Nanobody variants against a TonB family protein

The target is a TonB family protein from Erwinia aphidicola.

Target sequence: MLCFVILLIFSSSSIAQTNTITYPPRAERLRITGYVEMTYDIDKSGKVDSLIITDSYPHGVFEAAVKKSAKNWVFEPDNPRRVTKQRVFFK

Starting nanobody, numbered sequentially along the chain: QVQLQESGGGLVQAGGSLRLSCTASGRTFSIDDMGWFRQAPGKEREFVATVDLEIGVIDYADSVKGRFTISRDNAKNTVYLQMNSLKPEDTAVYYCAAAKDPLGGRPEDVDYWGQGTQVTVSS

In silico complex, binder last:
């Protein structure tokens, strides 16, 4: 069973898809909430590169979910840019 | 199954720099994340930095942000920790860590540890 608790849309209007982060199952069962803050590049192909987690709470709970989910994020191609601050909440 | 070999530790004066290396061998195809933890005498082993081996997601402990840089060379199955602006508080045994799953900074999630390398920062 796939659980999506935070649905953040990072997409542009030219790419009709939703980038998601899977809520960690243990944190979901225990109703642990928090956030991860990050910076990253979007390359020419629309993929994430150079992602750095800059803050997180609680530490050790949500970072792995970001690492796992970010591998599948897709953005508009041919628009390389840097996202200088992104906070994702886990509620 | 996976062995980790650290190198690069030593004695350095405060404000100095060291570069640690960790090379993985064995069944390395199963490793998702690598990183560094450290343990000072009488203290718990604590997170320093991690990097995932697929897309390079990096996480640092607050105490080292801006001073330490983790990097990787996948062709050599090696991660590096560049440690700049070293402080006496950085004195510890530094352990290379590897995990089969994404590593979020908890020692209990580490699957493989290196033997450790001593870093000593004198004032």
């Amino acid at each position: 069973m796939l659980c999506f608790v935070i649905l953040l849309i990072f997409s542009s209007s030219s790419i009709a898809q939703t980038n998601t982060i899977t809520y960690p199952p243990r944190a979901e069962r225990l109703r642990i909430t928090g956030y991860v803050e990050m910076t990253y590049d979007i390359d020419k192909s629309g993929k994430v590169d150079s992602l750095i987690i800059t803050d997180s709470y609680p530490h050790g709970v949500f970072e792995a979910a970001v690492k796992k989910s970010a591998k599948n994020w897709v953005f508009e191609p041919d628009n390389p840019r840097r996202v200088t601050k992104q906070r994702v909440f886990f509620k | 199954q996976v062995q980790l070999q650290e190198s690069g530790g030593g004695l350095v004066q405060a404000g100095g720099s060291l570069r640690l290396s960790c090379t993985a061998s064995g069944r390395t195809f199963s490793i998702d994340d690598m990183g560094w933890f450290r343990q000072a005498p009488g203290k718990e082993r604590e997170f320093v930095a991690t990097v995932d081996l697929e897309i390079g997601v990096i996480d640092y402990a607050d105490s080292v942000k801006g001073r330490f840089t983790i990097s990787r060379d996948n062709a050599k199955n090696t991660v590096y920790l560049q440690m700049n602006s070293l402080k006496p508080e950085d004195t510890a045994v530094y352990y290379c860590a590897a995990a089969k799953d994404p590593l979020g900074g908890r020692p209990e999630d580490v699957d493989y540890w290196g033997q450790g390398t001593q870093v000593t920062v004198s004032s």

All structures and outcomes here are computed predictions, and none has been checked by experiment.

1. Is the variant with P to Y at position 102 of the binder predicted to bind more strongly than the starting sequence? Result: No, far more weakly. In the starting complex, P102 of CDR3 rests against A64 and K67 on the target's helix. With tyrosine, no reliable binding mode emerges, perhaps because the site suits a compact ring or the loop needs proline's rigidity. The starting sequence remains the parent sequence, on which the next variant is built.

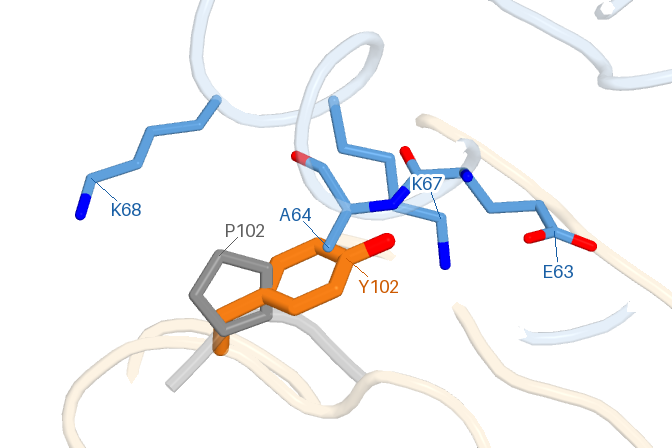
P to Y at binder position 102, with the old side chain gray, the new one orange, and target E63, A64, K67 and K68 blue. In every panel, a dashed line is a polar contact in that particular model; a bond that most other predictions lack is treated as absent in the text.

2. What is the expected effect of G to V at position 56? Result: It is expected to diminish binding. This CDR2 glycine only grazes target L51, yet the valine variant cannot be placed on the target with confidence. So faint a contact does not explain the loss. Glycine stays.

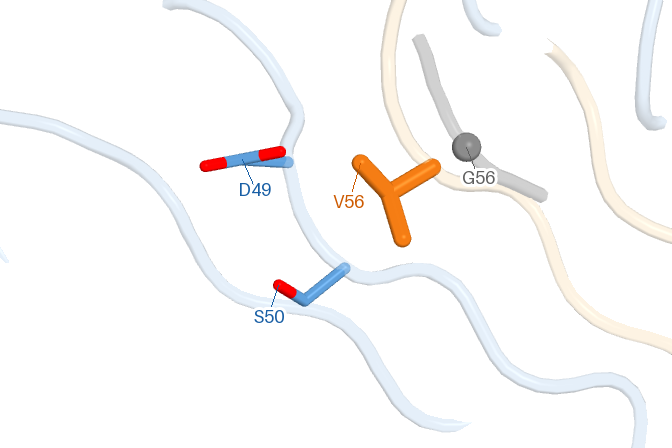
G to V at binder position 56, near target D49 and S50.

3. Does V to I at position 57 improve, impair or maintain predicted binding? Result: It likely improves it. In CDR2, valine lies against target L51, I53 and K67. Isoleucine keeps L51 and K67 but gives up I53, while binder G104 gains a backbone hydrogen bond with target G60. The extra carbon may fit better between L51 and the nonpolar stem of K67. This variant becomes the parent sequence.

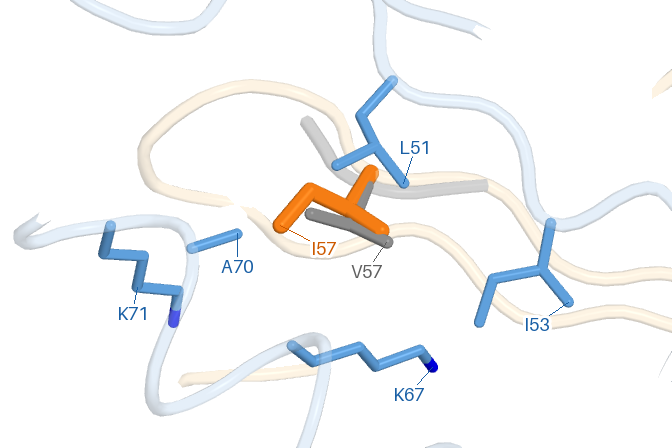
V to I at binder position 57, among target L51, I53, K67, A70 and K71.

4. What happens to affinity when D to S at position 52 is introduced? Result: Predicted affinity falls. D52 in CDR2 touches target K71 and forms a salt bridge with it. The short, neutral serine makes no lasting contact, and binder E54 also stops packing against K71. That lysine appears to need a negative partner here, so aspartate is retained.

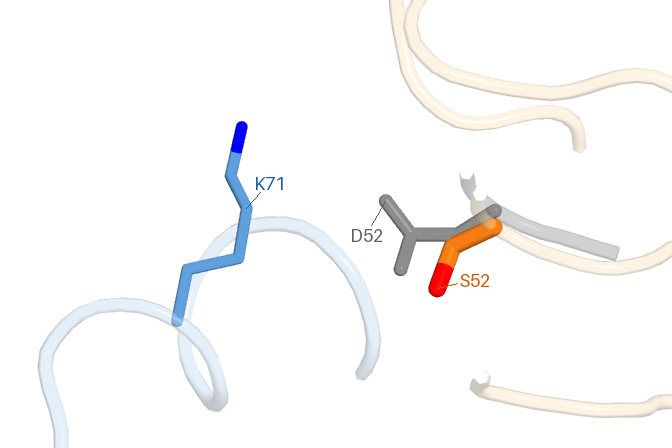
D to S at binder position 52, beside target K71.

5. Does combining I to V at position 57, A to L at position 99, G to P at position 104 and R to D at position 106 affect binding at all? Result: Yes, it is predicted to weaken it greatly, leaving no dependable pose. In the parent sequence, I57 meets target L51 and K67. In CDR3, G104 hydrogen bonds to target G60, R106 brushes it, and A99 has no stable partner. Valine undoes an earlier gain, and proline may distort the loop, but the blame cannot be divided. None of these changes is kept.

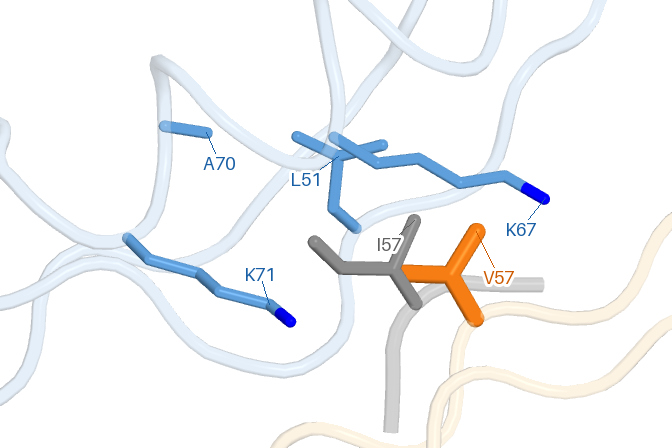
I to V at binder position 57, with target L51, K67, A70 and K71.

6. Would a variant with E to G at position 54, I to R at position 57, P to S at position 102 and G to Y at position 104 bind differently from the parent sequence? Result: Yes, far more weakly in the prediction, with no convincing complex. The changes remove E54's salt bridge to target K71 and put a charge beside the nonpolar target L51. They also replace the proline lying on target A64, K67 and K68 and the glycine bonded to target G60. Any could contribute, and all are dropped.

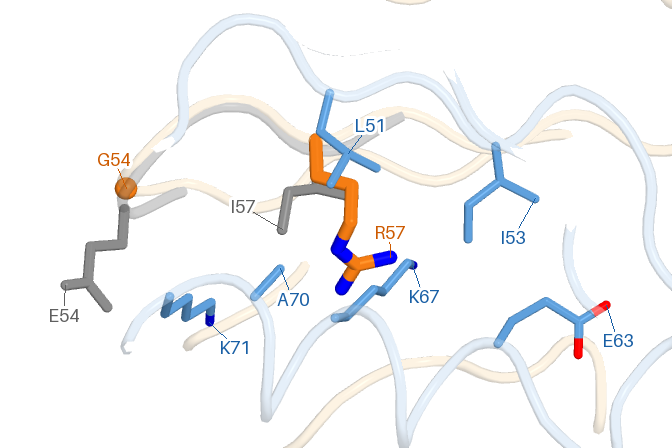
I to R at binder position 57 and E to G at position 54, overlaid on the parent's pose near target L51, I53, K67 and K71.

7. Is the variant with L to M at position 103 a stronger binder than the parent sequence? Result: No, it is predicted to be about equivalent. This CDR3 residue hydrogen bonds to target K67 through its backbone, which methionine does too, so the side chain may matter little in this swap. Binder R106 gains a hydrogen bond to the backbone of target G60 without evident benefit. Leucine stays.

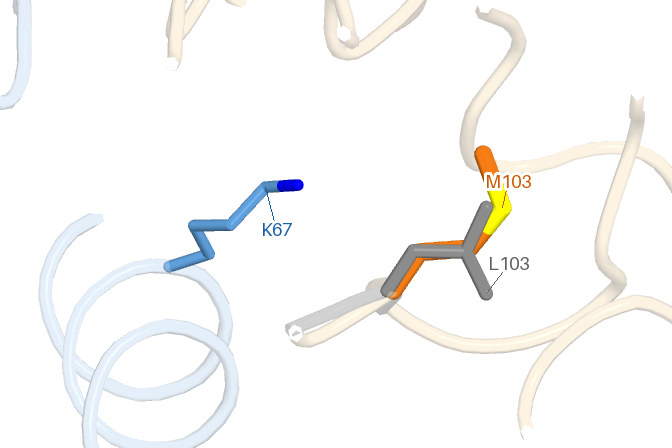
L to M at binder position 103, beside target K67.

8. What effect is expected from G to A at position 56? Result: Binding is expected to diminish. Glycine skims target L51, and alanine only skims S50 and L51. Binder I55 gains a backbone hydrogen bond with target S50 and I57 reaches target K71, but binder E54 and I58 lose their packing against target K71 and I52, respectively. The methyl group may shift CDR2 at a net cost, and it is not adopted.

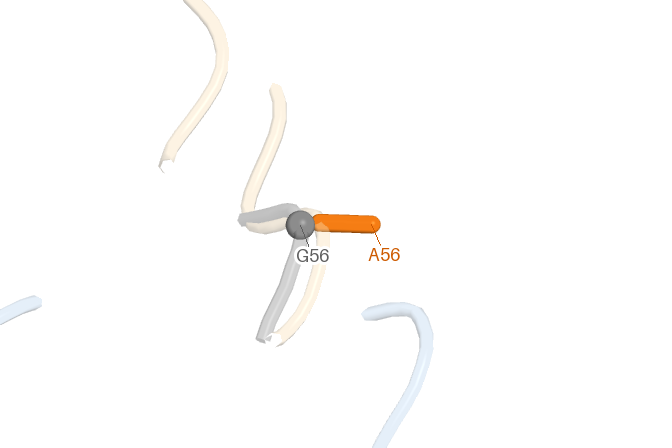
G to A at binder position 56, with no target residue near enough to draw.

9. Does G to R at position 105 improve, impair or maintain binding? Result: It is predicted to improve it greatly. The CDR3 glycine has no steady contact, whereas arginine lies against target H59 and E63, hydrogen bonding to the first and forming a salt bridge with the second. Its reach and positive charge seem to far outweigh the loss of the backbone bond between binder G104 and target G60. It may also ease repulsion between target E63 and the nearby binder D59. R105 joins I57 in the parent sequence.

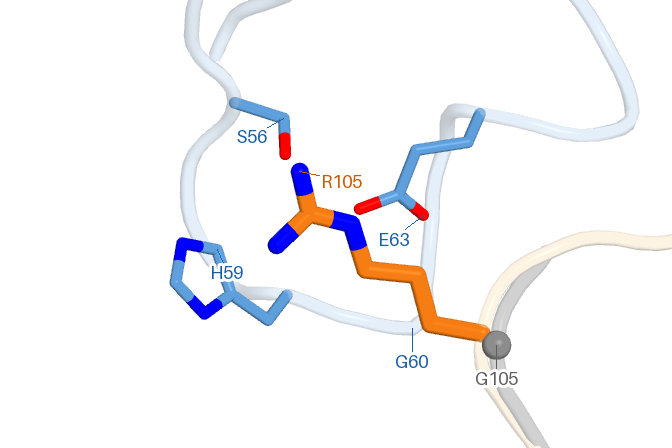
G to R at binder position 105, with target S56, H59, G60 and E63.

10. What happens to affinity with G to Q at position 56, L to G at position 103, G to A at position 104 and R to Q at position 106? Result: Computed affinity falls sharply, and no trustworthy pose remains. Beforehand, L103's backbone bonds to target K67 and R106 rests on target G60, while G56 grazes target L51 and G104 grazes target E63 and A64. Three changes around binder R105 may reshape CDR3, though none is tested alone. The parent sequence stands.

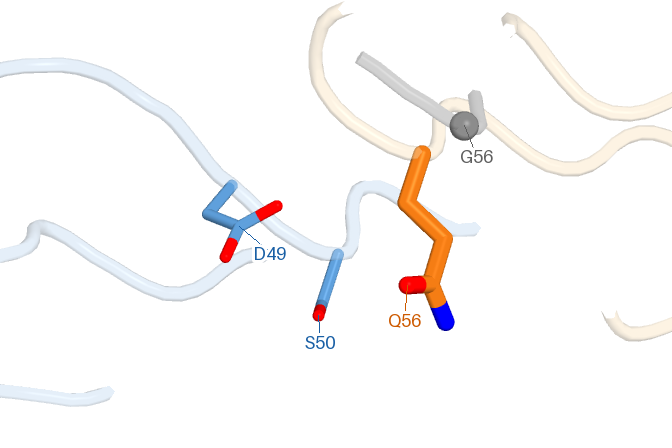
G to Q at binder position 56, near target D49 and S50.

11. Do D to E at position 52, G to M at position 56, I to M at position 58 and A to S at position 99 together do anything to binding? Result: Yes, they strengthen it in the model. E52 preserves the packing and salt bridge with target K71. M56 turns a glancing contact with target L51 into a backbone hydrogen bond. M58 keeps the backbone bonds to target L51 and I53 and the contact with I52, and adds packing against S50. Position 99 still has no regular partner. Binder I55 gains packing against target V48 and a backbone bond with S50, while binder E54 loses its salt bridge to K71. Longer pairing between CDR2 and the target's strand plausibly explains the gain, but no single change can be credited, especially as alanine and valine at 56 each do worse alone. All four enter the parent sequence.

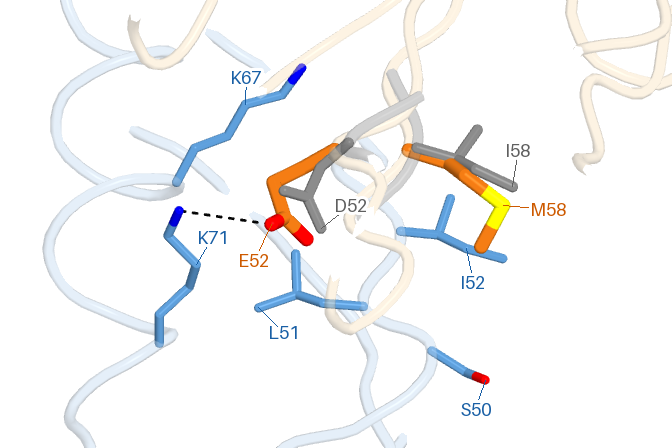
I to M at binder position 58 and D to E at position 52, with target S50, L51, I52, K67 and K71.

12. Would L to P at position 103 make the nanobody bind any differently? Result: Yes, it is predicted to bind more weakly. The backbone hydrogen bond to target K67 disappears, and proline only brushes A64 and K67. Binder D32 loses its salt bridge to target K71, and R105 replaces R106 against target G60. New packing of binder P102 against K67 does not make up the difference. Since methionine is tolerated here, proline's constrained backbone, which lacks an amide hydrogen, is the likely cause. Leucine is kept.

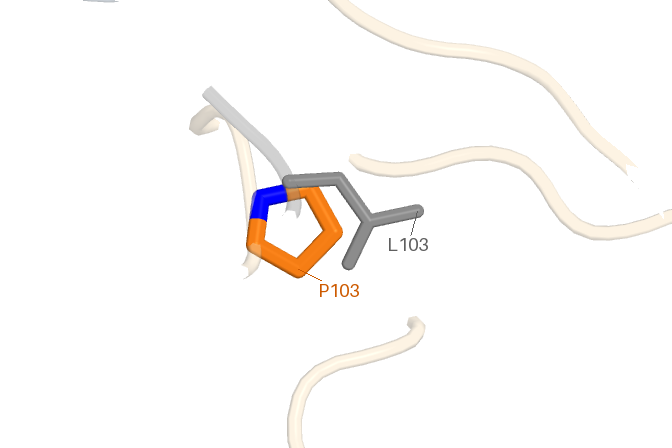
L to P at binder position 103, with no target residue close enough to show.

13. Is the variant with D to W at position 33, I to V at position 57, P to L at position 102 and G to I at position 104 a stronger binder than the parent sequence? Result: No, it is modelled as far weaker, without a credible pose. Tryptophan removes CDR1's salt bridge to target K67, and valine trims the side chain against target L51 and K67. Bulkier residues replace P102, which lies on target A64 and K68, and G104, which skims target E63 and A64. Lost charge pairing and crowding may both contribute. All four are discarded.

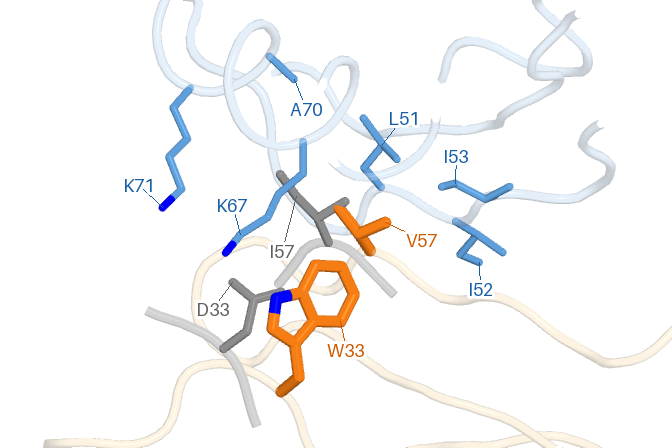
I to V at binder position 57 and D to W at position 33, near target L51, I53, K67 and K71.

14. What is the expected effect of I to H at position 57? Result: It is expected to diminish binding severely. Isoleucine nestles against target L51 and K67, whereas histidine yields no well-defined complex. A flat, polar ring probably suits this nonpolar contact poorly. Isoleucine remains.

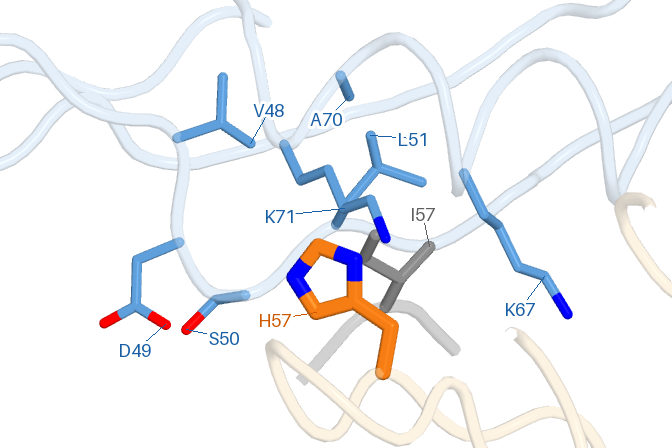
I to H at binder position 57, with target residues including V48, L51, K67 and K71.

15. Does I to L at position 57 improve, impair or maintain predicted binding? Result: It likely impairs it. Leucine still meets target L51 and K67 and adds K71, but binder I55 loses its contact with target V48. Leucine and isoleucine are the same size, so the placement of the branch appears to matter. The parent sequence is unchanged.

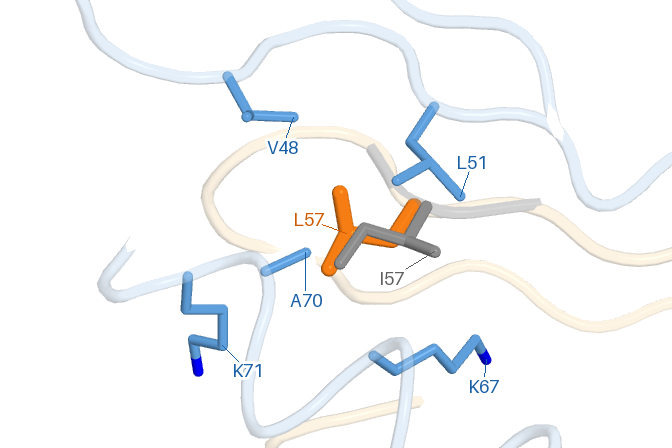
I to L at binder position 57, among target V48, L51, K67, A70 and K71.

16. What happens to affinity with D to N at position 32, D to F at position 33, V to W at position 51 and I to Y at position 57? Result: Predicted affinity falls steeply, and the nanobody has no reliable placement. The CDR1 changes remove the charges that pair with target K71 and K67. Large rings replace binder V51, which lightly touches K67, and I57, which lies against target L51 and K67. Lost salt bridges and excess bulk are plausible causes that this variant cannot separate. It is set aside.

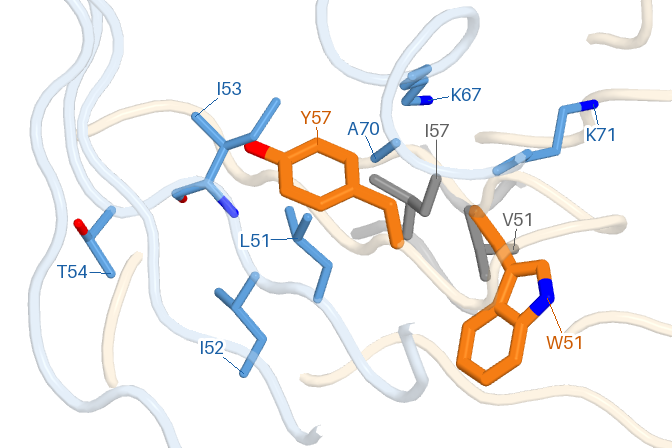
I to Y at binder position 57 and V to W at position 51, overlaid on the parent's pose near target L51, I53, K67 and K71.

The best design is variant 11, predicted to bind far better than the start, with a confidently modelled interface. It carries E52, M56, I57, M58, S99 and R105.

Final sequence: QVQLQESGGGLVQAGGSLRLSCTASGRTFSIDDMGWFRQAPGKEREFVATVELEIMIMDYADSVKGRFTISRDNAKNTVYLQMNSLKPEDTAVYYCAASKDPLGRRPEDVDYWGQGTQVTVSS

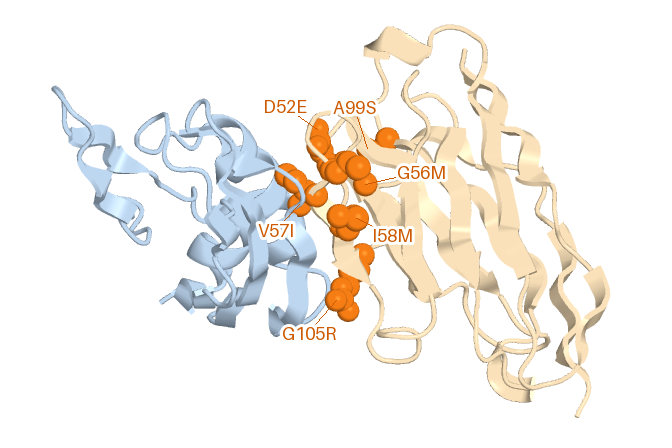
The final complex, with the target pale blue, the binder pale orange and side chains that differ from the start as orange spheres.

Against this target, the predictions favor complementary charges along the helix: acidic binder residues at 32 and 52 for target K71, aspartate at 33 for target K67, and arginine at 105 for target E63 and the nearby loop residue H59. They favor a CDR2 whose backbone at 55, 56 and 58 pairs with target S50, L51 and I53, supported by nonpolar side chains, with isoleucine the best of those tried at 57. In CDR3, they favor keeping proline at 102 and a residue at 103, such as leucine or methionine, that preserves the backbone bond to target K67. They disfavor serine at 52, alanine or valine at 56, histidine or leucine at 57, tyrosine at 102 and proline at 103, along with combinations that strip acidic residues while adding bulk near the helix.